Editing an antibody Fv against a Poribacteria nucleotidyltransferase

Target sequence: MKLADIQKTLAESKDEIRREYKAEIQGIFGSYARGDFHADSDLDLLADFGESASLFDLVGLEEFLEAQFGCKVDVVSRRALRKEVRDAVAKEMVRL

Starting Fv: VH: DVQLVEPGAELVQPGASVKMSCKASGYDISDYPMNWEKQRPGKGLEWIGNINEIFDYTNYDDKFKSKATLTIDTSSNTAYMQLSSLTSEDSAVYYCTRSYPLLPAYWGQGTSVTVSS VL: DIVMTQSQKFMSTSVGDRVSITCKASQNRRLRVAWYQQKPGQSPKALIYLASDRFTGVPDRFTGSGSGTDFTLTISNVQSEDLADYFCLQYTTHPYTFGGGTKLEIK

The predicted pose of the binder on its target:
């Protein structure tokens, strides 16, 4: 699975993601961004959620993207990103 | 324009296998999931499964896991479904459908499979 | 599996009427729901996706609505060419599941 194909799919889904899940994907991080992923690695995505978004929007977005990519997707809200991992995410993140 | 071309009819013997094609044009078949559906006369539609080449997955409804095999040939831009161990229950029209992005949005004309008694 | 139930098997109407076709899901959750039209001798054609969005080229007289477990396709100002089978689909979880269909007849 190529990073470019993931980026293209996310771009094509941008309007549905914003409208249905109140979110905007900011970038790809973790093993997929580093290129050291395995067959069962999660796809790690950083997202901004609107103020009215709930946990249902996050879970729904993960489910939607898992159906698209055929792998586990872990969506992390930028607001919820723990301080101790922020630098690591910023260094490795592939922006959309 | 997106088009999916399927053979119109297949007449097959009980116990045999049939492999039907779905030739895509207007896009690269590897870029989007291809679904397959079964429709018996006067019956509703049943989703058989889907396949995606770029993201390398295949999903089946459990009812079809031992019946259907989905493949893609990227060089010919063609999807295939093989049905095995045919019985009269398999006589139906079978559709291929391209997703948009997850919706089965673009439909072929269907292949009518008749399993002779 | 999520069962999609269309309790109306047949509906009869006249040109110019307004009809509503219903579809009920077996689970109360966020669902992606679509509606299809299948005219006699033809492949299904997508009308509605995400419960309420019209697919490209679909006339304004077709509207989708609903959430939770209850979904409706409404056809306003019915035309003679609307003679078809109509069915819903949930495409949220595998397996994707279709409603049993509603045959619309035009007097």
């Amino acid at each position: 699975m190529k990073l470019a194909d993931i980026q293209k799919t996310l771009a094509e889904s941008k309007d549905e993601i914003r409208r249905e899940y109140k979110a905007e994907i900011q970038g790809i991080f973790g093993s997929y961004a580093r290129g050291d992923f395995h067959a069962d690695s999660d796809l790690d995505l950083l997202a901004d959620f609107g103020e009215s978004a709930s946990l249902f929007d996050l879970v729904g977005l993960e489910e939607f993207l898992e159906a698209q990519f055929g792998c586990k997707v872990d969506v992390v809200s930028r607001r919820a990103l723990r301080k101790e991992v922020r630098d690591a995410v910023a260094k490795e993140m592939v922006r959309l | 324009d997106v088009q999916l071309v399927e053979p119109g009819a297949e007449l097959v013997q009980p116990g045999a296998s049939v492999k039907m094609s779905c030739k895509a044009s207007g896009y690269d078949i590897s870029d989007y999931p291809m679904n397959w559906e079964k429709q018996r006369p006067g019956k509703g539609l049943e989703w058989i499964g889907n396949i995606n080449e770029i993201f390398d997955y295949t999903n089946y409804d459990d009812k079809f896991k031992s019946k259907a095999t989905l493949t893609i040939d990227t060089s010919s831009n063609t999807a295939y479904m093989q049905l095995s161990s045919l019985t009269s229950e398999d006589s139906a029209v079978y559709y291929c459908t391209r997703s948009y992005p997850l919706l089965p949005a673009y439909w072929g004309q269907g292949t009518s499979v008749t399993v002779s008694s | 599996d999520i069962v999609m139930t269309q309790s109306q098997k047949f509906m009869s109407t006249s040109v110019g009427d307004r009809v509503s076709i219903t579809c009920k899901a077996s689970q109360n959750r966020r669902l992606r729901v679509a509606w299809y039209q299948q005219k006699p001798g033809q492949s299904p054609k997508a009308l509605i996706y995400l419960a309420s969005d019209r697919f490209t080229g679909v006339p304004d007289r077709f509207t989708g609505s609903g959430s939770g477990t209850d979904f409706t396709l409404t056809i306003s100002n019915v035309q003679s060419e609307d003679l078809a089978d109509y069915f819903c689909l949930q495409y949220t979880t595998h397996p994707y599941t279709f409603g049993g269909g509603t045959k619309l007849e035009i007097k």

The target is a nucleotidyltransferase from a Poribacteria bacterium, and the site is mostly helical. Binder residues carry H: for the heavy chain or L: for the light, and target residues have no prefix. Numbering runs sequentially along each chain, not by an antibody scheme.

CDR-H1 meets Lys8 and Glu12, CDR-H2 covers the target's N-terminus and Ala67 to Gly70, and CDR-H3 rests on Phe64. The light chain faces a largely acidic surface that includes Glu16, Glu20, Asp57 and Glu63.

All structures and binding changes here are computed predictions, unconfirmed by measurement. Each step edits the reference, the best design so far, and is compared with it.

Step 1 is H:Y57N, in CDR-H2. H:Tyr57 hydrogen-bonds to the Ala67 backbone and lies against Phe69 and Gly70. Claim: the variant and the reference are predicted to bind about equally. True or false?

Result: False; predicted binding is far worse, and the edit is dropped. No reliable pose emerges, but the small, polar asparagine probably cannot cover the surface that the ring does.

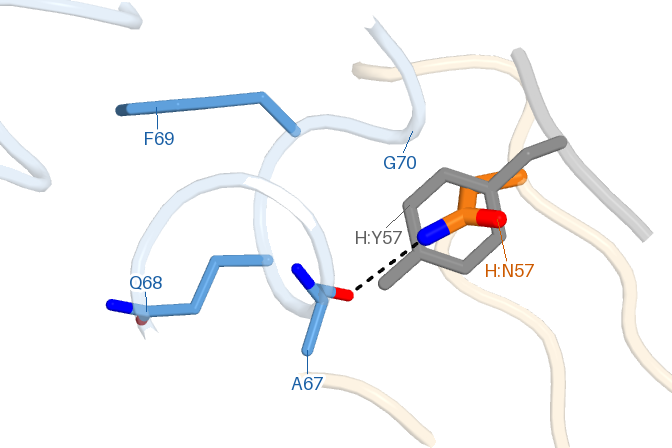
H:Y57N is shown with the old side chain gray, the new one orange, and target residues Ala67 to Gly70 blue. Here and below, any dashes link polar atoms that lie close in one sampled model; a bond that most other predictions lack is treated as absent in the text.

Step 2, H:Y57M, replaces the same ring over Phe69 and Gly70 with a flexible, nonpolar side chain. Is complex formation predicted to be favoured or disfavoured?

Result: Strongly disfavoured in the prediction, so tyrosine stays. The variant cannot be placed with confidence. Hydrophobic character alone seems insufficient here, and a flat, rigid shape may matter.

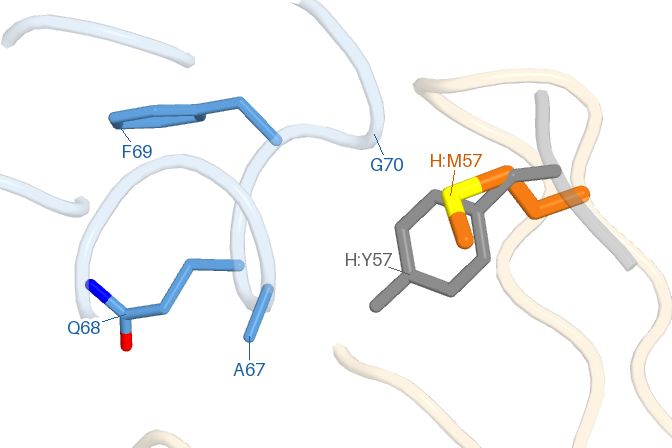
H:Y57M is shown beside Ala67, Gln68, Phe69 and Gly70.

Step 3 combines H:F55W, L:R30Q and L:T93M. In CDR-H2, H:Phe55 nestles among Met1, Asp5, Ile6, Thr9 and Phe69. In CDR-L1, L:Arg30 hydrogen-bonds to the Glu20 backbone, leans on Tyr21 and forms a salt bridge with Asp57. L:Thr93, in CDR-L3, makes no lasting contact. Does the variant gain or lose predicted affinity?

Result: It loses a great deal of predicted affinity and is set aside, with no dependable pose. Crowding by tryptophan and loss of the arginine's charge are both plausible, but the edits cannot be separated.

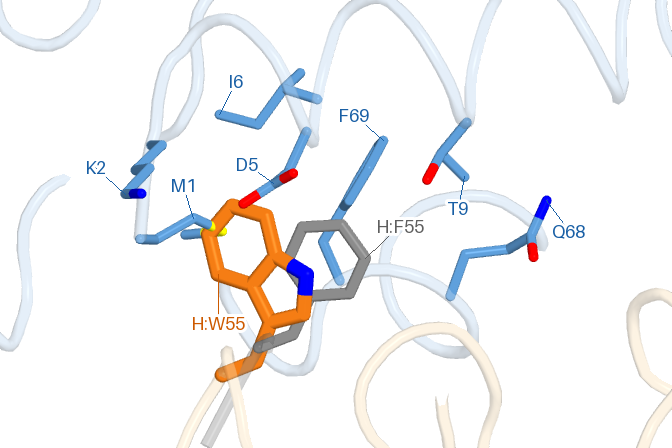
H:F55W is overlaid on the reference pose near Met1, Asp5, Ile6, Thr9 and Phe69.

Step 4 makes L:R30M alone, replacing the arginine that meets Glu20, Tyr21 and Asp57. Would this be a gain or a loss for predicted binding?

Result: A large predicted loss, so arginine stays. The new geometry is uncertain. Methionine offers a long side chain without charge or hydrogen-bond donors, which suggests that this acidic patch needs arginine's polar tip.

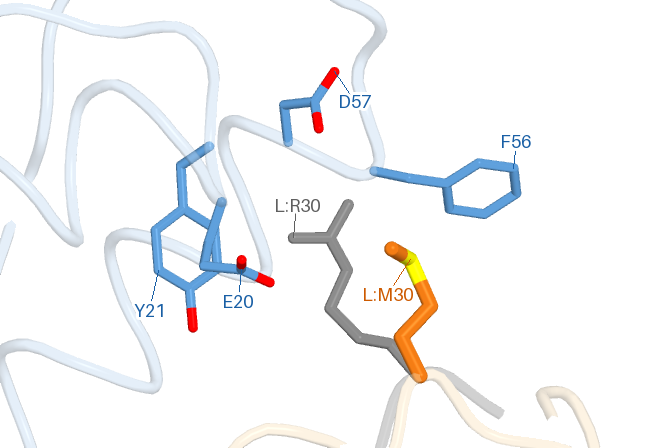
L:R30M is overlaid on the reference pose with Glu20, Tyr21, Phe56 and Asp57.

Step 5 is H:Y100R, in CDR-H3, where H:Tyr100 has no stable contact with the target. Claim: variant and reference are predicted to bind about equally. True or false?

Result: True, about equally in the prediction, and the reference is kept. H:Arg100 also stays out of contact, which probably explains the tolerance. Neighbouring H:Pro101 now touches Gln68, without evident benefit.

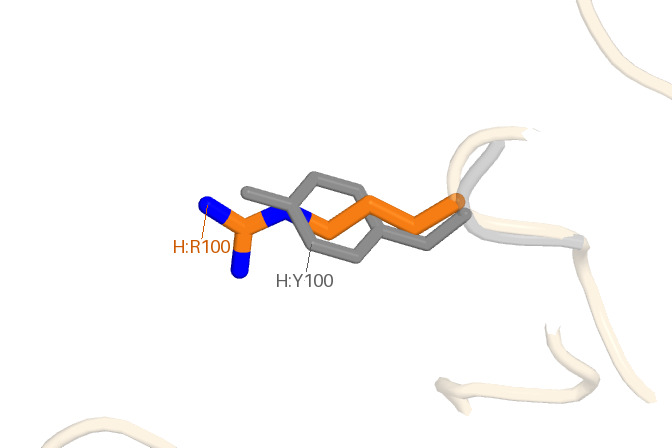
H:Y100R is shown with no target residue near enough to draw.

Step 6 combines H:P33I, H:Y57F and L:H94K. Neither H:Pro33 in CDR-H1 nor L:His94 in CDR-L3 engages the target steadily, while H:Tyr57 bonds to the Ala67 backbone and covers Phe69 and Gly70. Is complex formation predicted to be favoured or disfavoured?

Result: Favoured in the prediction, and all three edits enter the reference. H:Phe57 gives up the hydrogen bond but lies against Gln68, Phe69 and Gly70. H:Ile33 grazes Ala67 and Gln68, and L:Lys94 finds no regular partner. Elsewhere, L:Arg32 replaces L:Arg29 in the salt bridge to Glu63, and H:Tyr32 loses its hydrogen bond to Glu12. The hydroxyl of H:Tyr57 appears dispensable, though no single edit can be credited with the gain.

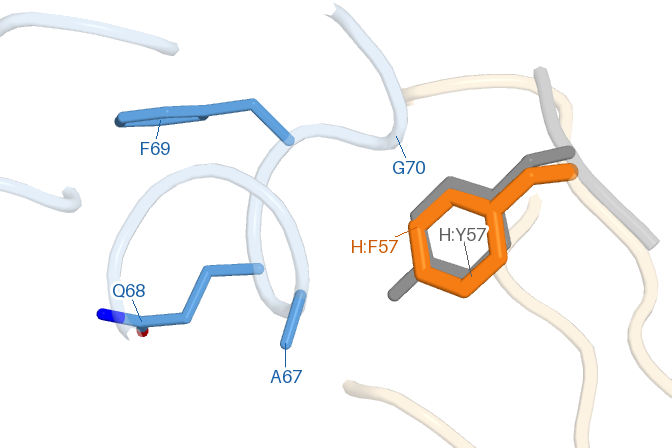
H:Y57F is shown beside Ala67, Gln68, Phe69 and Gly70.

Step 7 combines H:D31L, H:Y32I and H:L102N. In CDR-H1, H:Asp31 forms a salt bridge with Lys8 and H:Tyr32 just brushes Glu12. In CDR-H3, H:Leu102 sits against Phe64, Ala67 and Gln68. Does the variant gain or lose predicted affinity?

Result: Predicted affinity falls sharply, and the edits are discarded. With no trustworthy pose, the cause is open. A polar asparagine may suit Phe64 and Ala67 poorly, but the CDR-H1 edits could also contribute.

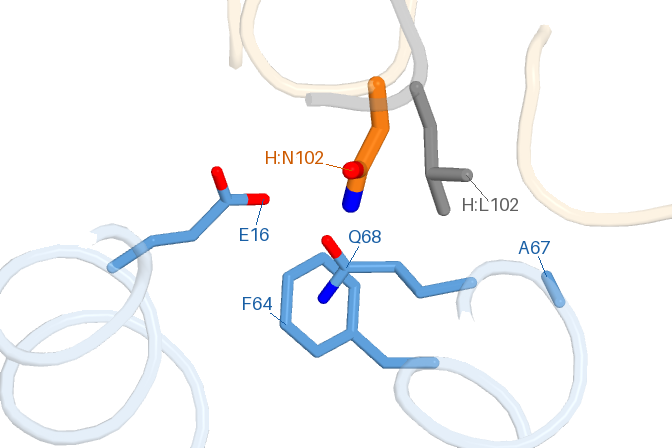
H:L102N is overlaid on the reference pose with Glu16, Phe64, Ala67 and Gln68.

Step 8 is H:N52R, in CDR-H2, where H:Asn52 makes no persistent target contact. Would it be a gain or a loss for predicted binding?

Result: A large predicted gain, and this variant becomes the reference. H:Arg52 hydrogen-bonds to the Gln68 backbone, and H:Tyr32 regains its bond to Glu12. Arginine probably spans a gap that asparagine cannot. Backbone carbonyls near the C-terminal end of a helix often make good partners for a positively charged donor.

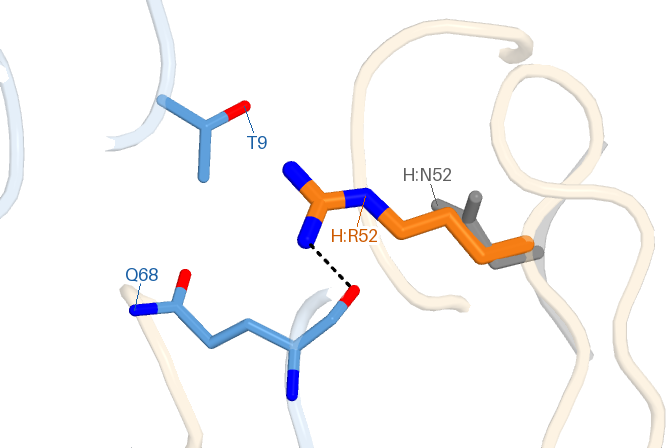
H:N52R is shown with Thr9 and Gln68.

Step 9 combines H:F57W, L:L50R and L:D53G. H:Phe57 covers Gln68 to Gly70. In CDR-L2, L:Leu50 rests on Glu16 and Glu20, and L:Asp53 forms a salt bridge with Arg19. Claim: predicted binding stays about the same. True or false?

Result: False; predicted binding is far worse, and the reference stands. The Fv adopts a different pose, in which H:Trp57 touches only Gly70, L:Gly53 has no stable contact, and L:Arg50 lies against Val59 and pairs with Glu63. That new salt bridge apparently cannot make up for the disrupted interface, whichever edit causes the shift.

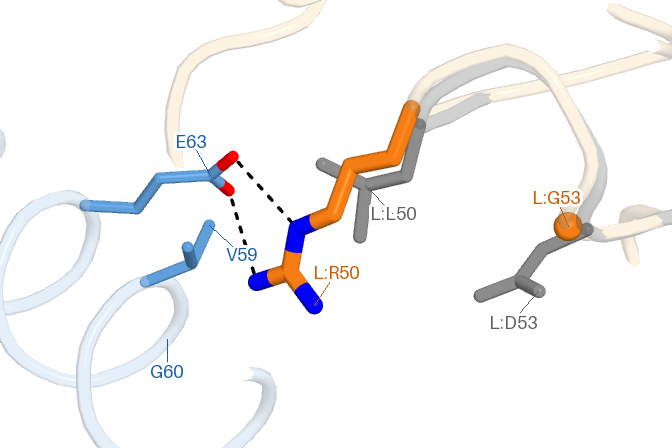
L:L50R and L:D53G are shown with Val59, Gly60 and Glu63, the reference overlaid on the variant's pose.

Step 10 is H:D31A, which removes the carboxylate that pairs with Lys8. Is complex formation predicted to be favoured or disfavoured?

Result: Neither; predicted formation is about the same, and the edit is not kept. H:Ala31 has no steady partner, while H:Arg52 gains a hydrogen bond to Gln68. Either the salt bridge is worth little, as is common when water competes for the charges, or the new bond offsets its loss.

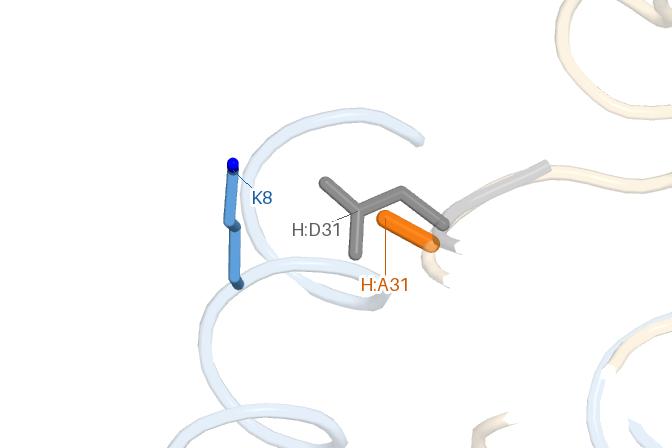
H:D31A is shown with Lys8.

Step 11, H:R52L, replaces the arginine bonded to the Gln68 backbone. Does the variant gain or lose predicted affinity?

Result: It loses much of its predicted affinity, so arginine remains. No clear pose is found. Leucine is shorter and its side chain cannot donate a hydrogen bond; taken with asparagine, this suggests that the position needs both reach and a donor.

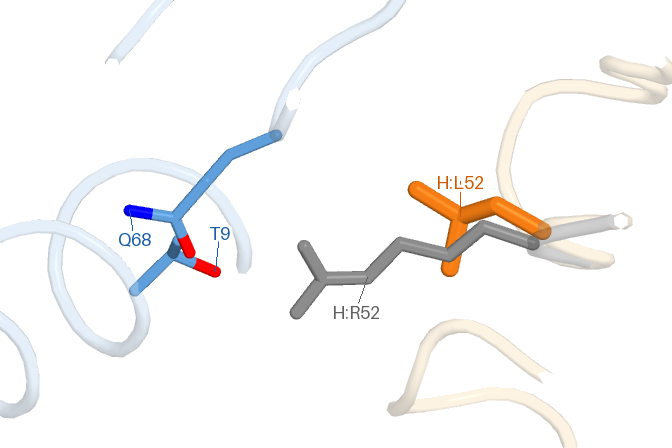
H:R52L is overlaid on the reference pose with Thr9 and Gln68.

Step 12 combines H:I33F, H:P101E and L:R30Y. H:Ile33 lightly touches Ala67 and Gln68, and H:Pro101 rests on Phe64. L:Arg30 meets Tyr21 and Asp57 and bonds to the backbones of Glu20 and Phe56. Would these edits be a gain or a loss for predicted binding?

Result: A large predicted loss, and none is carried forward. The pose is unresolved. Losing L:Arg30 may be enough, judging by step 4, though a charge beside Phe64 or the bulk of H:Phe33 could also hurt.

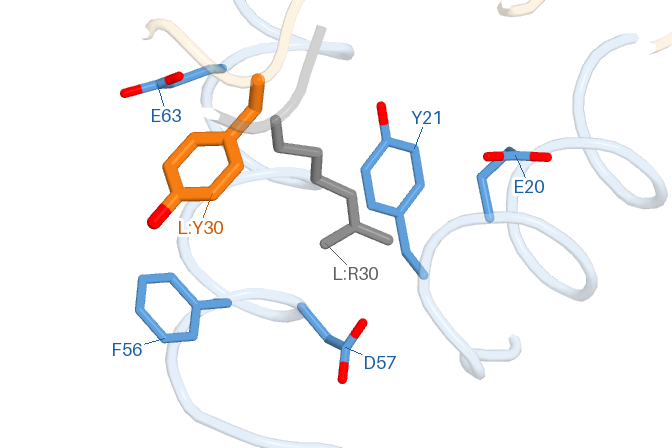
L:R30Y is shown with Glu20, Tyr21, Phe56, Asp57 and Glu63.

Step 13, H:F57Q, puts an amide in place of the ring lying on Gln68, Phe69 and Gly70. Claim: variant and reference are predicted to bind about equally. True or false?

Result: False; computed binding is far weaker, and phenylalanine stays. H:Gln57 restores the hydrogen bond to the Ala67 backbone but packs only against Gly70, while H:Arg52 gains a bond to Thr9. Ring packing thus seems to matter more here than hydrogen bonding, consistent with steps 1 and 2.

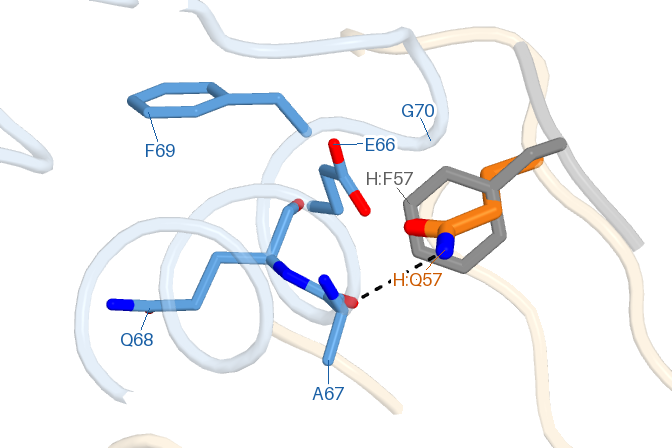
H:F57Q is shown beside target residues Glu66 to Gly70.

Step 14 is H:F55L, at the ring surrounded by Met1, Asp5, Ile6, Thr9 and Phe69. Is complex formation predicted to be favoured or disfavoured?

Result: Heavily disfavoured in the prediction, and the edit is dropped. H:Leu55 keeps Met1 and Phe69 but loses Asp5, Ile6 and Thr9, so it probably underfills the space. Elsewhere, H:Arg52 bonds to Thr9, and L:Asp53 comes close to the like charge of Glu20.

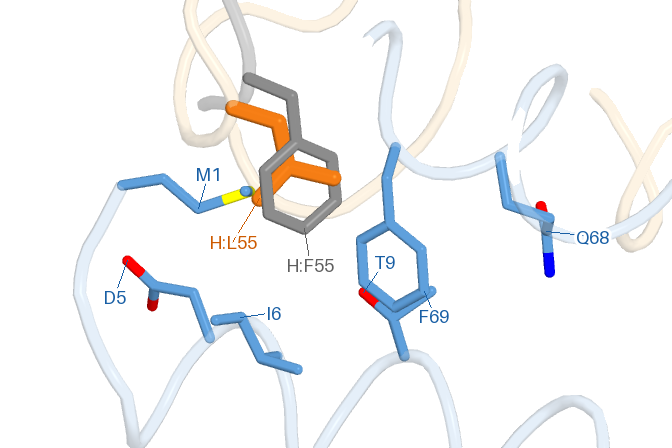
H:F55L is shown among Met1, Asp5, Ile6, Thr9, Gln68 and Phe69.

Step 15 combines H:D31L, H:Y32N and L:R30M. H:Asp31 pairs with Lys8, H:Tyr32 rests on and bonds to Glu12, and L:Arg30 engages Glu20, Tyr21, Phe56 and Asp57. Does the variant gain or lose predicted affinity?

Result: Predicted affinity drops steeply, and the reference is unchanged. H:Leu31 and H:Asn32 make no lasting contact, and L:Met30 touches only Phe56. H:Arg52 gains a bond to Gln68, while L:Asp53 approaches Glu20, which may repel it. L:R30M is costly alone in step 4, so it could explain much of this loss.

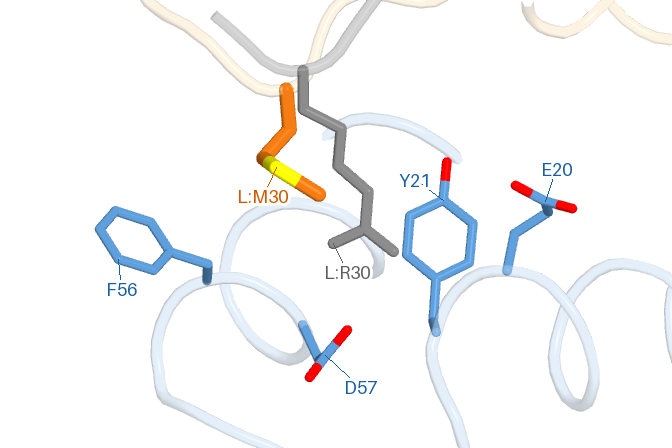
L:R30M is shown with Glu20, Tyr21, Phe56 and Asp57.

Step 16 combines H:D31R, L:L50K and L:T92K. H:Asp31 pairs with Lys8, L:Leu50 lies on Glu16 and Glu20, and L:Thr92 in CDR-L3 skims Glu63. Would these edits be a gain or a loss for predicted binding?

Result: A large predicted loss, and the edits are left out. There are no reliable contacts to explain it. H:Arg31 may repel Lys8, and L:Lys50 may pack less well than leucine despite the nearby acids.

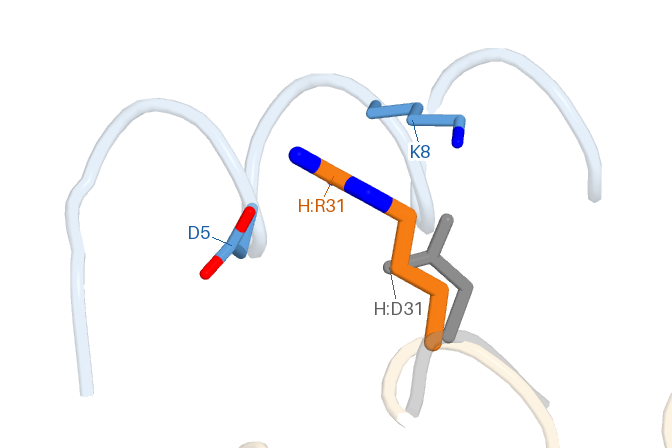
H:D31R is overlaid on the reference pose with Asp5 and Lys8.

The best design is the reference from step 8, carrying H:P33I, H:N52R, H:Y57F and L:H94K. It is predicted to bind far better than the starting Fv, with a confidently modelled interface.

Final Fv: VH: DVQLVEPGAELVQPGASVKMSCKASGYDISDYIMNWEKQRPGKGLEWIGNIREIFDFTNYDDKFKSKATLTIDTSSNTAYMQLSSLTSEDSAVYYCTRSYPLLPAYWGQGTSVTVSS VL: DIVMTQSQKFMSTSVGDRVSITCKASQNRRLRVAWYQQKPGQSPKALIYLASDRFTGVPDRFTGSGSGTDFTLTISNVQSEDLADYFCLQYTTKPYTFGGGTKLEIK

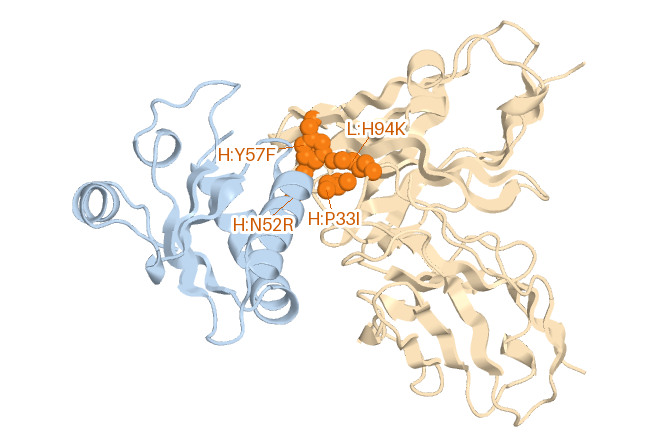
The final complex shows the target in pale blue, the binder in pale orange and the changed side chains as orange spheres.

For this target, the predictions favour a CDR-H2 with phenylalanine rings at H:55 and H:57, both against Phe69, and a long hydrogen-bond donor, H:Arg52, reaching the Gln68 backbone. On the light chain they favour the positively charged L:Arg30 beside Asp57. Packing by H:Pro101, H:Leu102 and L:Leu50 and polar contacts from H:Tyr32, L:Arg32 and L:Asp53 also look worth keeping, though none is tested alone.

The predictions tolerate alanine at H:31 and arginine at H:100. They argue against non-aromatic side chains at H:55 or H:57, even when a hydrogen bond is gained, and against uncharged ones at H:52 or L:30. Tryptophan at H:55 or H:57 and positive charge at L:50 also call for caution, although these appear only alongside other edits.